Side-chain substitutions in a nanobody against an ArsR family regulator

Target, an ArsR family transcriptional regulator from a Thermoprotei archaeon: MSEEYSRLVGNIALREIINSLKSGEKTVNAIVEDLKKVSPSGITPLAVELYLWLLQQKGYVQAKGSGPNATYTITDKWKELESKAAK

Starting nanobody: QVQLQESGGGLVQPGGSLRLSCTASESIYRGYDIGWYRQISGKERELVARISKDGKRIDYSDSVKGRFTITRDNTKNTVYLQMNSLKRGDTAVYYCNAASYDDFDLSFIWGQGTQVTVSS

Backbone model:
């Protein structure tokens, strides 16, 4: 569990996507704008969507709706993982 | 070496069918989730369909549900996109994508794209 947390946050893109979602529900484009603030080289909306696919497969993020207006939130599963890693 | 080889695009009338193929090396085919994305002229590339490496999770965009089917053929290391009831709005360049997320060491591979044109 803590090993999985460490591997996830060790990927800068995954970490920053999670950090972006800590402030609330967001679309892909809103996440992209947050990531531009911390990485000037940027990440495309498509790459963010692919990372969100991974996070959804692991149960750490969930989507509401579909298409370009879908929004994403952090799940209780992620909060529990992060909480256990802090101990 | 080419890691993803797309084929099957072309010109078709509305209501027609096409089957796209994406063939990968054995290691990519078995280790990656594979999907189809498309870029409609003037728009950003968007999800069409994707299938997990174990074949158990499939996701379709709302615009293609009921018309398109994604499948894996393990004997040919190939993912197919069967496109039925094609509409002019399906005209796009279609890209195969392979995504690896084992151990969160993410890798994304894109094909070169294949043109699908639905013209009346």
């Amino acid at each position: 569990m803590s090993e999985e947390y460490s591997r996830l946050v060790g990927n800068i893109a995954l970490r920053e996507i999670i950090n972006s979602l800590k402030s609330g529900e967001k679309t892909v484009n809103a996440i992209v704008e947050d990531l531009k603030k911390v990485s000037p080289s940027g990440i495309t909306p498509l790459a963010v969507e692919l990372y969100l696919w991974l996070l959804q497969q692991k149960g750490y993020v969930q989507a509401k709706g579909s298409g370009p207006n879908a929004t994403y939130t952090i799940t209780d599963k992620w909060k529990e993982l992060e909480s256990k890693a802090a101990k | 070496q080419v890691q993803l080889q797309e084929s099957g695009g072309g010109l078709v009338q509305p209501g027609g069918s096409l089957r796209l193929s994406c063939t990968a090396s054995e290691s990519i085919y078995r280790g990656y989730d594979i999907g189809w994305y498309r870029q409609i002229s003037g728009k950003e590339r968007e999800l069409v369909a994707r299938i997990s490496k174990d074949g158990k999770r499939i996701d379709y965009s709302d615009s293609v549900k009921g018309r398109f089917t994604i499948t894996r053929d393990n004997t040919k290391n190939t993912v197919y996109l069967q496109m039925n009831s094609l509409k002019r709005g399906d005209t796009a360049v279609y890209y195969c994508n392979a995504a690896s997320y084992d151990d969160f060491d993410l890798s994304f591979i894109w094909g070169q794209g294949t043109q699908v044109t639905v013209s009346s």

The site on the target comprises helical residues R7, L8, L14, L46, A47, E49, L50, Y51, W53, L54, Q56, Q57 and K58, with loop residues N11, G65 and S66. Numbering is sequential along each chain. Every structure and binding outcome here is computed, not measured. Each trial makes substitutions in the working design, the best nanobody so far, and is judged against it. Residues are the nanobody's unless marked as the target's.

Problem 1. Is the target predicted to be bound less tightly after Y101E + F104I?

Solution. No, about equally tightly. In CDR3, Y101 lies against target W53 and L54, while F104 reaches target E4, R7, L8, L14, L54 and K58 and makes a backbone hydrogen bond to target N11. E101 instead meets target Q57 and makes a backbone hydrogen bond to target K58. I104 retains only target R7, whose salt bridge with D103 disappears. The contacts do not explain why these losses cost so little. Neither substitution is kept.

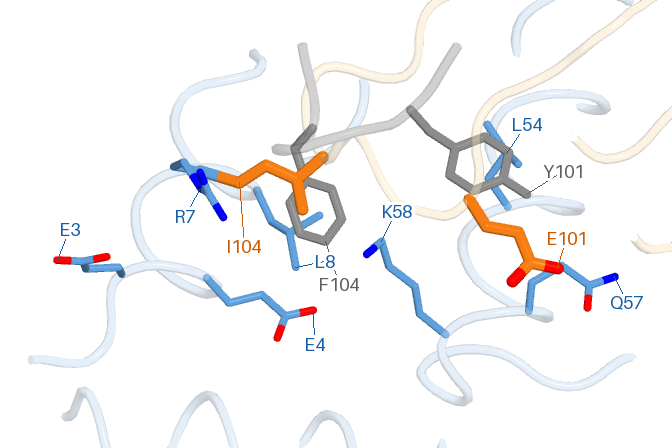
Y101E + F104I near target R7, L54, Q57 and K58, with old side chains gray, new ones orange and target residues blue. Here and below, any dashes link polar atoms that lie close in one sampled model; the text counts only contacts that most of the models share.

Problem 2. How is predicted binding affected by D33G + Y101D?

Solution. Negatively. D33 in CDR1 hydrogen-bonds to target W53, and Y101 rests against that same tryptophan. Glycine has no side chain to make the bond, and aspartate offers little nonpolar surface. Either could matter, but the variant cannot be placed reliably on the target. Both are dropped.

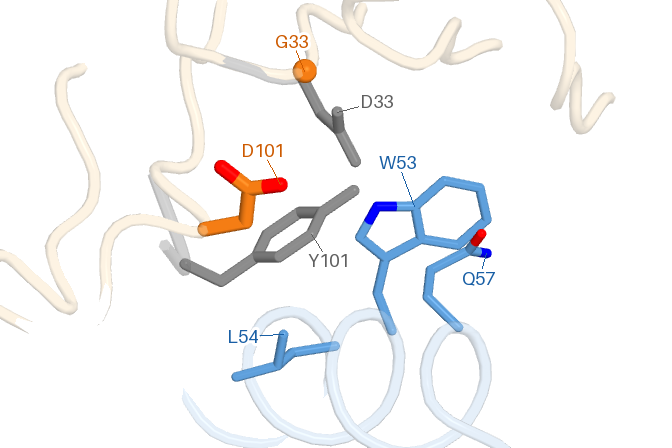
D33G + Y101D, laid onto the earlier pose, near target W53, L54 and Q57.

Problem 3. Does modelled binding get worse or better with F108H?

Solution. Worse, most likely. F108 in CDR3 sits against target L50. Histidine is smaller and more polar, so it probably covers a leucine less well, though the new pose is too uncertain to confirm this. F108 stays.

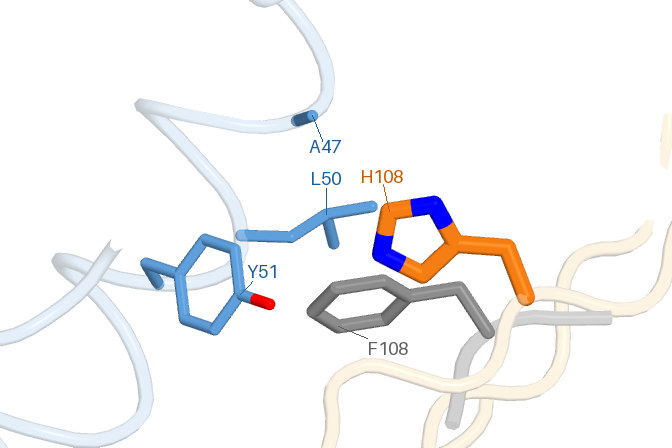
F108H beside target A47, L50 and Y51.

Problem 4. Suppose someone swaps in R50M + D103N. Is that a predicted upgrade for binding?

Solution. No, a downgrade. R50 in CDR2 lies against target W53, and D103 pairs with target R7. Both charges go, removing the salt bridge and any attraction between the arginine's cation and the tryptophan ring. No dependable pose emerges, and the two effects cannot be separated. The pair is discarded.

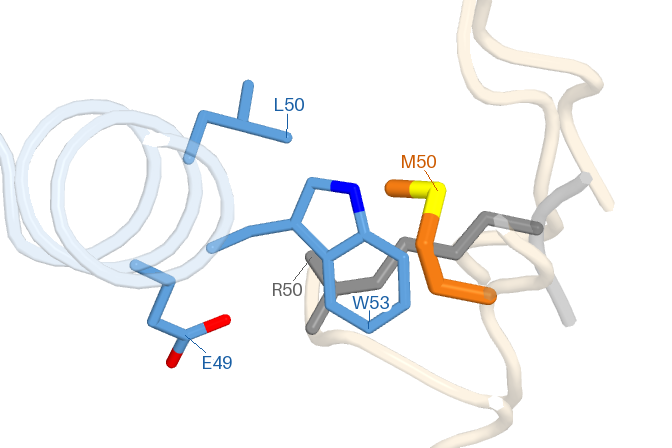
R50M near target E49, L50 and W53.

Problem 5. Would ordering D59V + D103L be expected to give me a better binder?

Solution. No, a worse one. D59 in CDR2 touches target W53, and D103 neighbours target R7. Nonpolar replacements may suit these surroundings poorly, but the model settles on no convincing arrangement. Both aspartates remain.

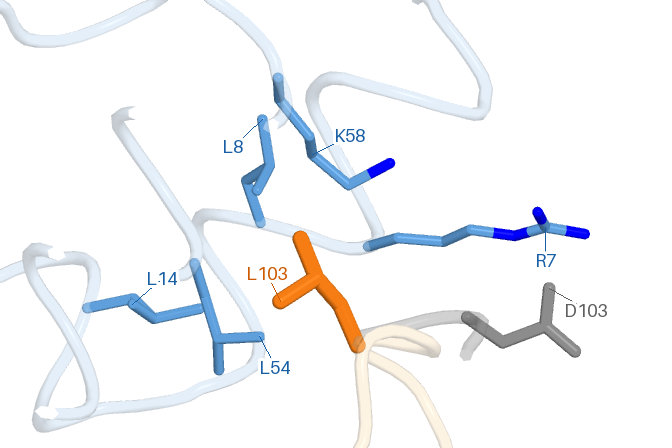
D103L near target R7, L8, L14, L54 and K58.

Problem 6. Is the target predicted to be bound less tightly after R50G + F104R?

Solution. Yes, less tightly. Glycine removes the side chain that meets target W53. Arginine at 104 would bring positive charge among target leucines and close to target R7 and K58. Both are plausible liabilities, although the pose is unreliable. Neither is adopted.

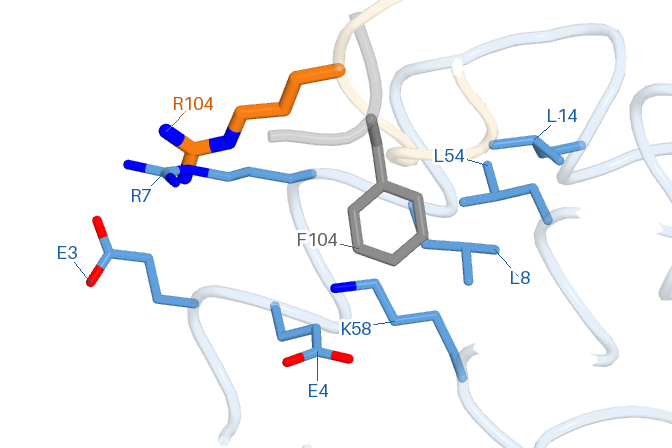
F104R, laid onto the earlier pose, among target R7, L8, L14, L54 and K58.

Problem 7. How is modelled binding affected by D103G?

Solution. It isn't, really. Glycine gives up the salt bridge to target R7 and makes no lasting contact, while F104 loses target L14 and L54. The bridge therefore seems dispensable, perhaps because water competes well for such charges. That hints that the setbacks in trials 4 and 5 involve more than its loss. With nothing gained, D103 stays.

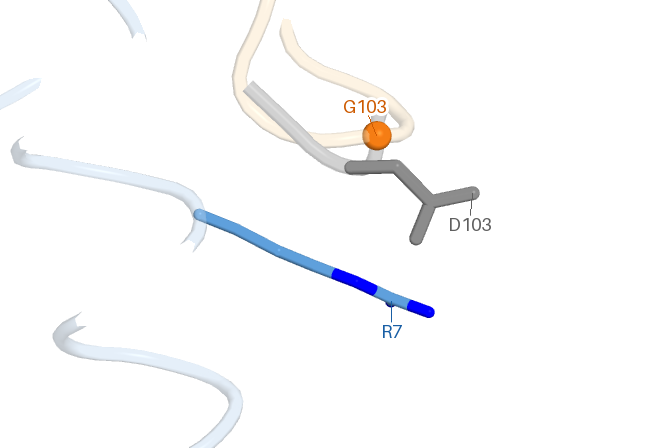
D103G beside target R7.

Problem 8. Does predicted binding get worse or better with F104M + F108Y?

Solution. Better, most likely. M104 lets go of target E4 and L54 but keeps target R7, L8, L14 and K58, along with the backbone hydrogen bond to target N11. Its flexible, nonpolar chain may adapt well to this patch. Y108 keeps target L50 and adds target L46, and A99 now meets target L50 too. Neither substitution can be credited alone, and both enter the working design.

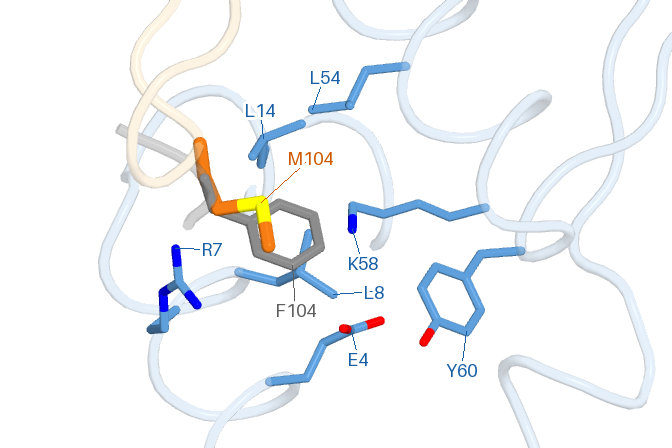
F104M among target R7, L8, L14, L54 and K58.

Problem 9. Suppose someone swaps in D59E + Y101S. Is that a predicted upgrade?

Solution. No, a large downgrade. Y101 now lies against target L50, W53 and L54 and hydrogen-bonds to the backbone of target L50. Serine is too short to do the same, while glutamate lengthens a side chain already touching target W53. The pose becomes doubtful. Since glutamate at 101 is tolerated in trial 1, losing the ring may not be the whole explanation. Both are set aside.

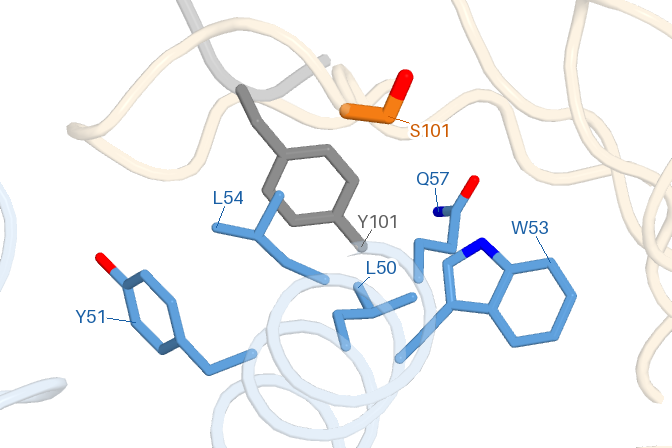
Y101S, laid onto the earlier pose, near target L50, W53 and L54.

Problem 10. Would ordering R50P be expected to give me a better binder?

Solution. No, a much worse one, with no trustworthy pose. Proline cannot reach toward target W53 as arginine does. It also lacks a backbone NH and may distort the strand at the start of CDR2, so the damage could go beyond one contact. R50 is retained.

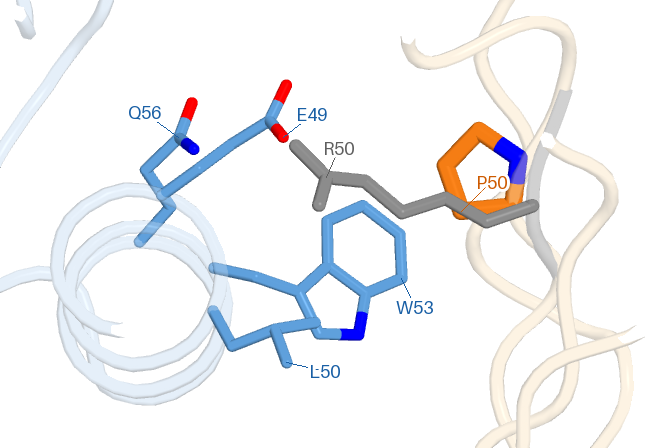
R50P, laid onto the earlier pose, near target E49, L50, W53 and Q56.

Problem 11. Is the target predicted to be bound less tightly after Y108W?

Solution. Yes, less tightly. Tryptophan keeps target L50 but trades target L46 for target A47. Framework R45 picks up target L46, while A99 loses target L50. The larger ring seems to disturb the fit around these leucines, so Y108 stays.

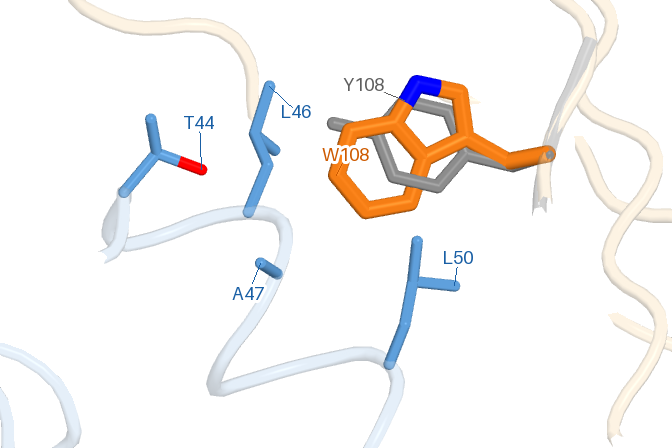
Y108W near target L46, A47 and L50.

Problem 12. How is predicted binding affected by N97M?

Solution. Very positively. N97, at the base of CDR3, only grazes target L50, whereas methionine settles against it. A longer, nonpolar side chain probably fills spare room and buries the leucine better than a polar amide can. As the only substitution, M97 earns the credit and joins the working design.

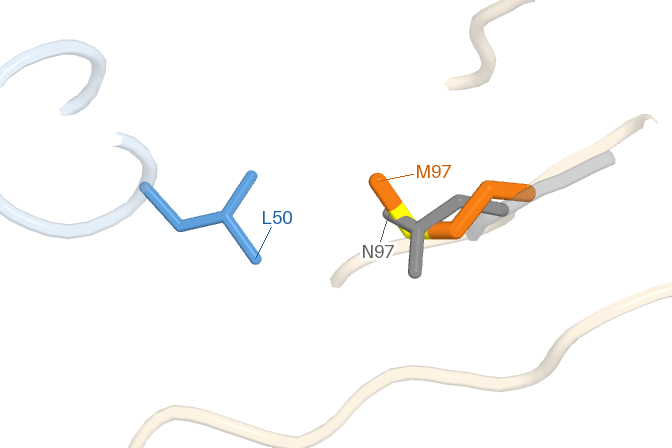
N97M beside target L50.

Problem 13. Does modelled binding get worse or better with R57K + L106R?

Solution. Much worse, most likely. R57 in CDR2 lies against target W53 and Q57, and L106 in CDR3 against target A47, L50 and Y51. Lysine keeps the charge but loses arginine's flat end, while R106 brings charge to a largely nonpolar patch. The latter looks harsher, but a paired trial with an uncertain pose cannot settle that. Both are rejected.

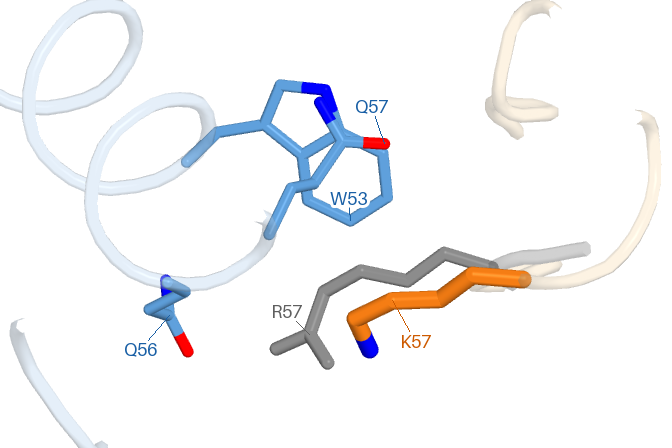
R57K near target W53, Q56 and Q57.

Problem 14. Suppose someone swaps in R50K + A99P. Is that a predicted upgrade?

Solution. No, a steep downgrade. K50 still touches target W53 and adds a salt bridge to target E49, and P99 presses on target L50, which A99 only brushes here. Framework K65 gains a hydrogen bond to target S66. However, D62 loses its backbone hydrogen bond to that serine, and Y101 loses target W53. Proline may constrain CDR3, or lysine may cover the tryptophan less well. Despite the new contacts, neither is kept.

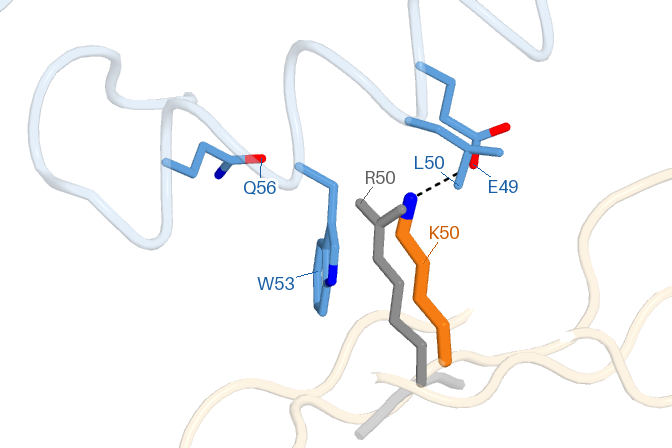
R50K near target E49, L50 and W53.

Problem 15. Would ordering D105H be expected to give me a better binder?

Solution. No, an equivalent one. D105 in CDR3 scarcely reaches target N11, and histidine makes no persistent contact. This side chain seems to contribute little to the interface, and the working design is unchanged.

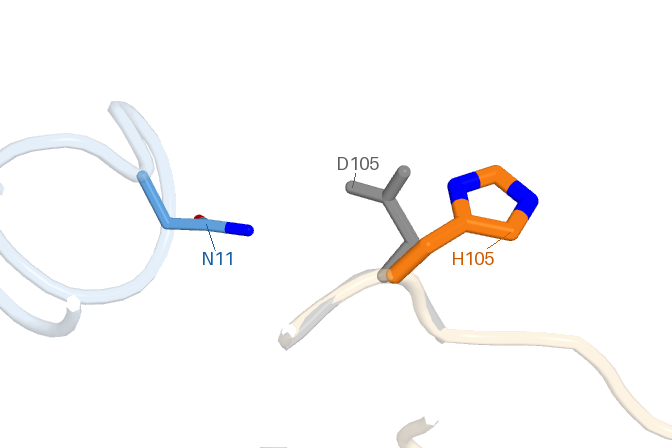
D105H near target N11.

Problem 16. Is the target predicted to be bound less tightly after L106I?

Solution. Yes, less tightly. Isoleucine meets the same target residues, A47, L50 and Y51, although D33 loses a hydrogen bond to target Q57. Branching nearer the backbone may shift the fit, but the local contacts show no clear cause. L106 stays.

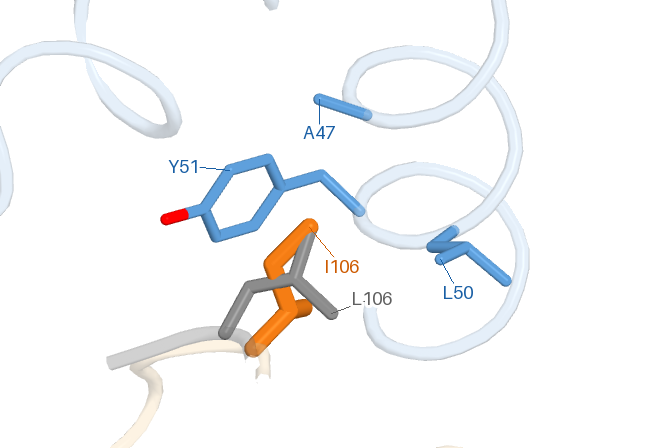
L106I against target A47, L50 and Y51.

Problem 17. How is modelled binding affected by S52G + Y108T?

Solution. Negatively. S52 in CDR2 only skims target W53 and Q57, and glycine still skims the tryptophan. T108 loses target L46 and hardly reaches target L50, while D62 loses its backbone hydrogen bond to target S66. Uncovering the leucines is the likelier cause, though it is not isolated. Neither is carried forward.

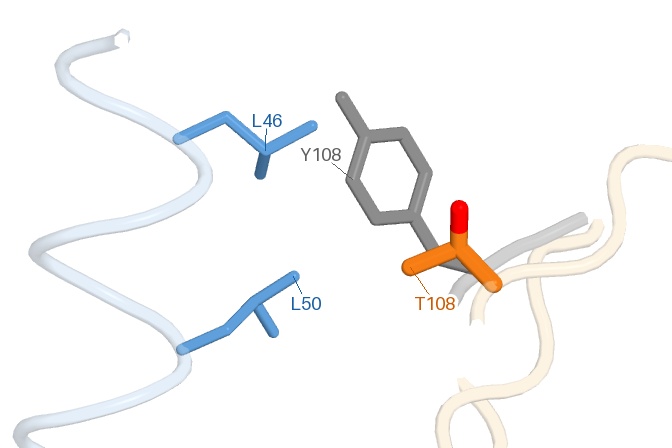
Y108T near target L46 and L50.

Problem 18. Does predicted binding get worse or better with R57F?

Solution. Better, most likely. Phenylalanine touches target W53 and Q57, just as arginine does. The partners are unchanged, so the gain may come from a rigid, neutral ring that lies well against the tryptophan and is easier to bury than a charge. F57 is kept.

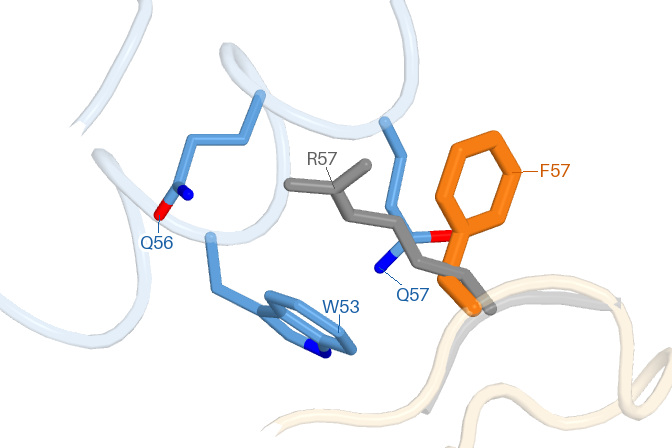
R57F beside target W53, Q56 and Q57.

The best design overall carries R57F + N97M + F104M + F108Y. It has a confidently modelled interface and is predicted to bind far better than the starting nanobody.

Final nanobody: QVQLQESGGGLVQPGGSLRLSCTASESIYRGYDIGWYRQISGKERELVARISKDGKFIDYSDSVKGRFTITRDNTKNTVYLQMNSLKRGDTAVYYCMAASYDDMDLSYIWGQGTQVTVSS

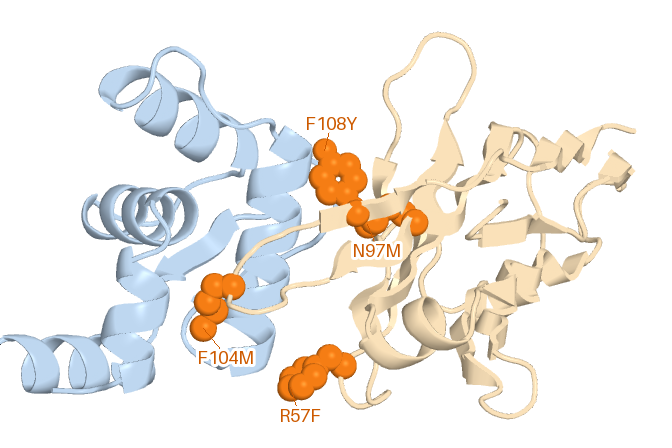
The final complex, with the target pale blue, the nanobody pale orange and the substituted side chains as orange spheres.

The predictions favor close, nonpolar coverage of the target's L46, L50 and W53. Around target L50, they favor methionine at 97, leucine at 106 and tyrosine at 108, supported by A99 and Y101. Y108 also joins framework Y37 and W110 on target L46. Around target W53, they favor phenylalanine at 57 alongside R50, D59, Y101 and the hydrogen-bonding D33. Flexible, nonpolar M104 covers the patch at target R7, L8, L14 and K58, though its benefit is seen only together with Y108. D62 adds hydrogen bonds at target S66.

The predictions discourage histidine or tryptophan at 108, isoleucine at 106 and proline at 50. Every other replacement of R50, both replacements of D59, threonine at 108 and arginine at 104 or 106 also fare poorly, though only in pairs. The charges at 103 and 105 appear optional. On this target, the models reward a well-fitted nonpolar side chain more clearly than a salt bridge.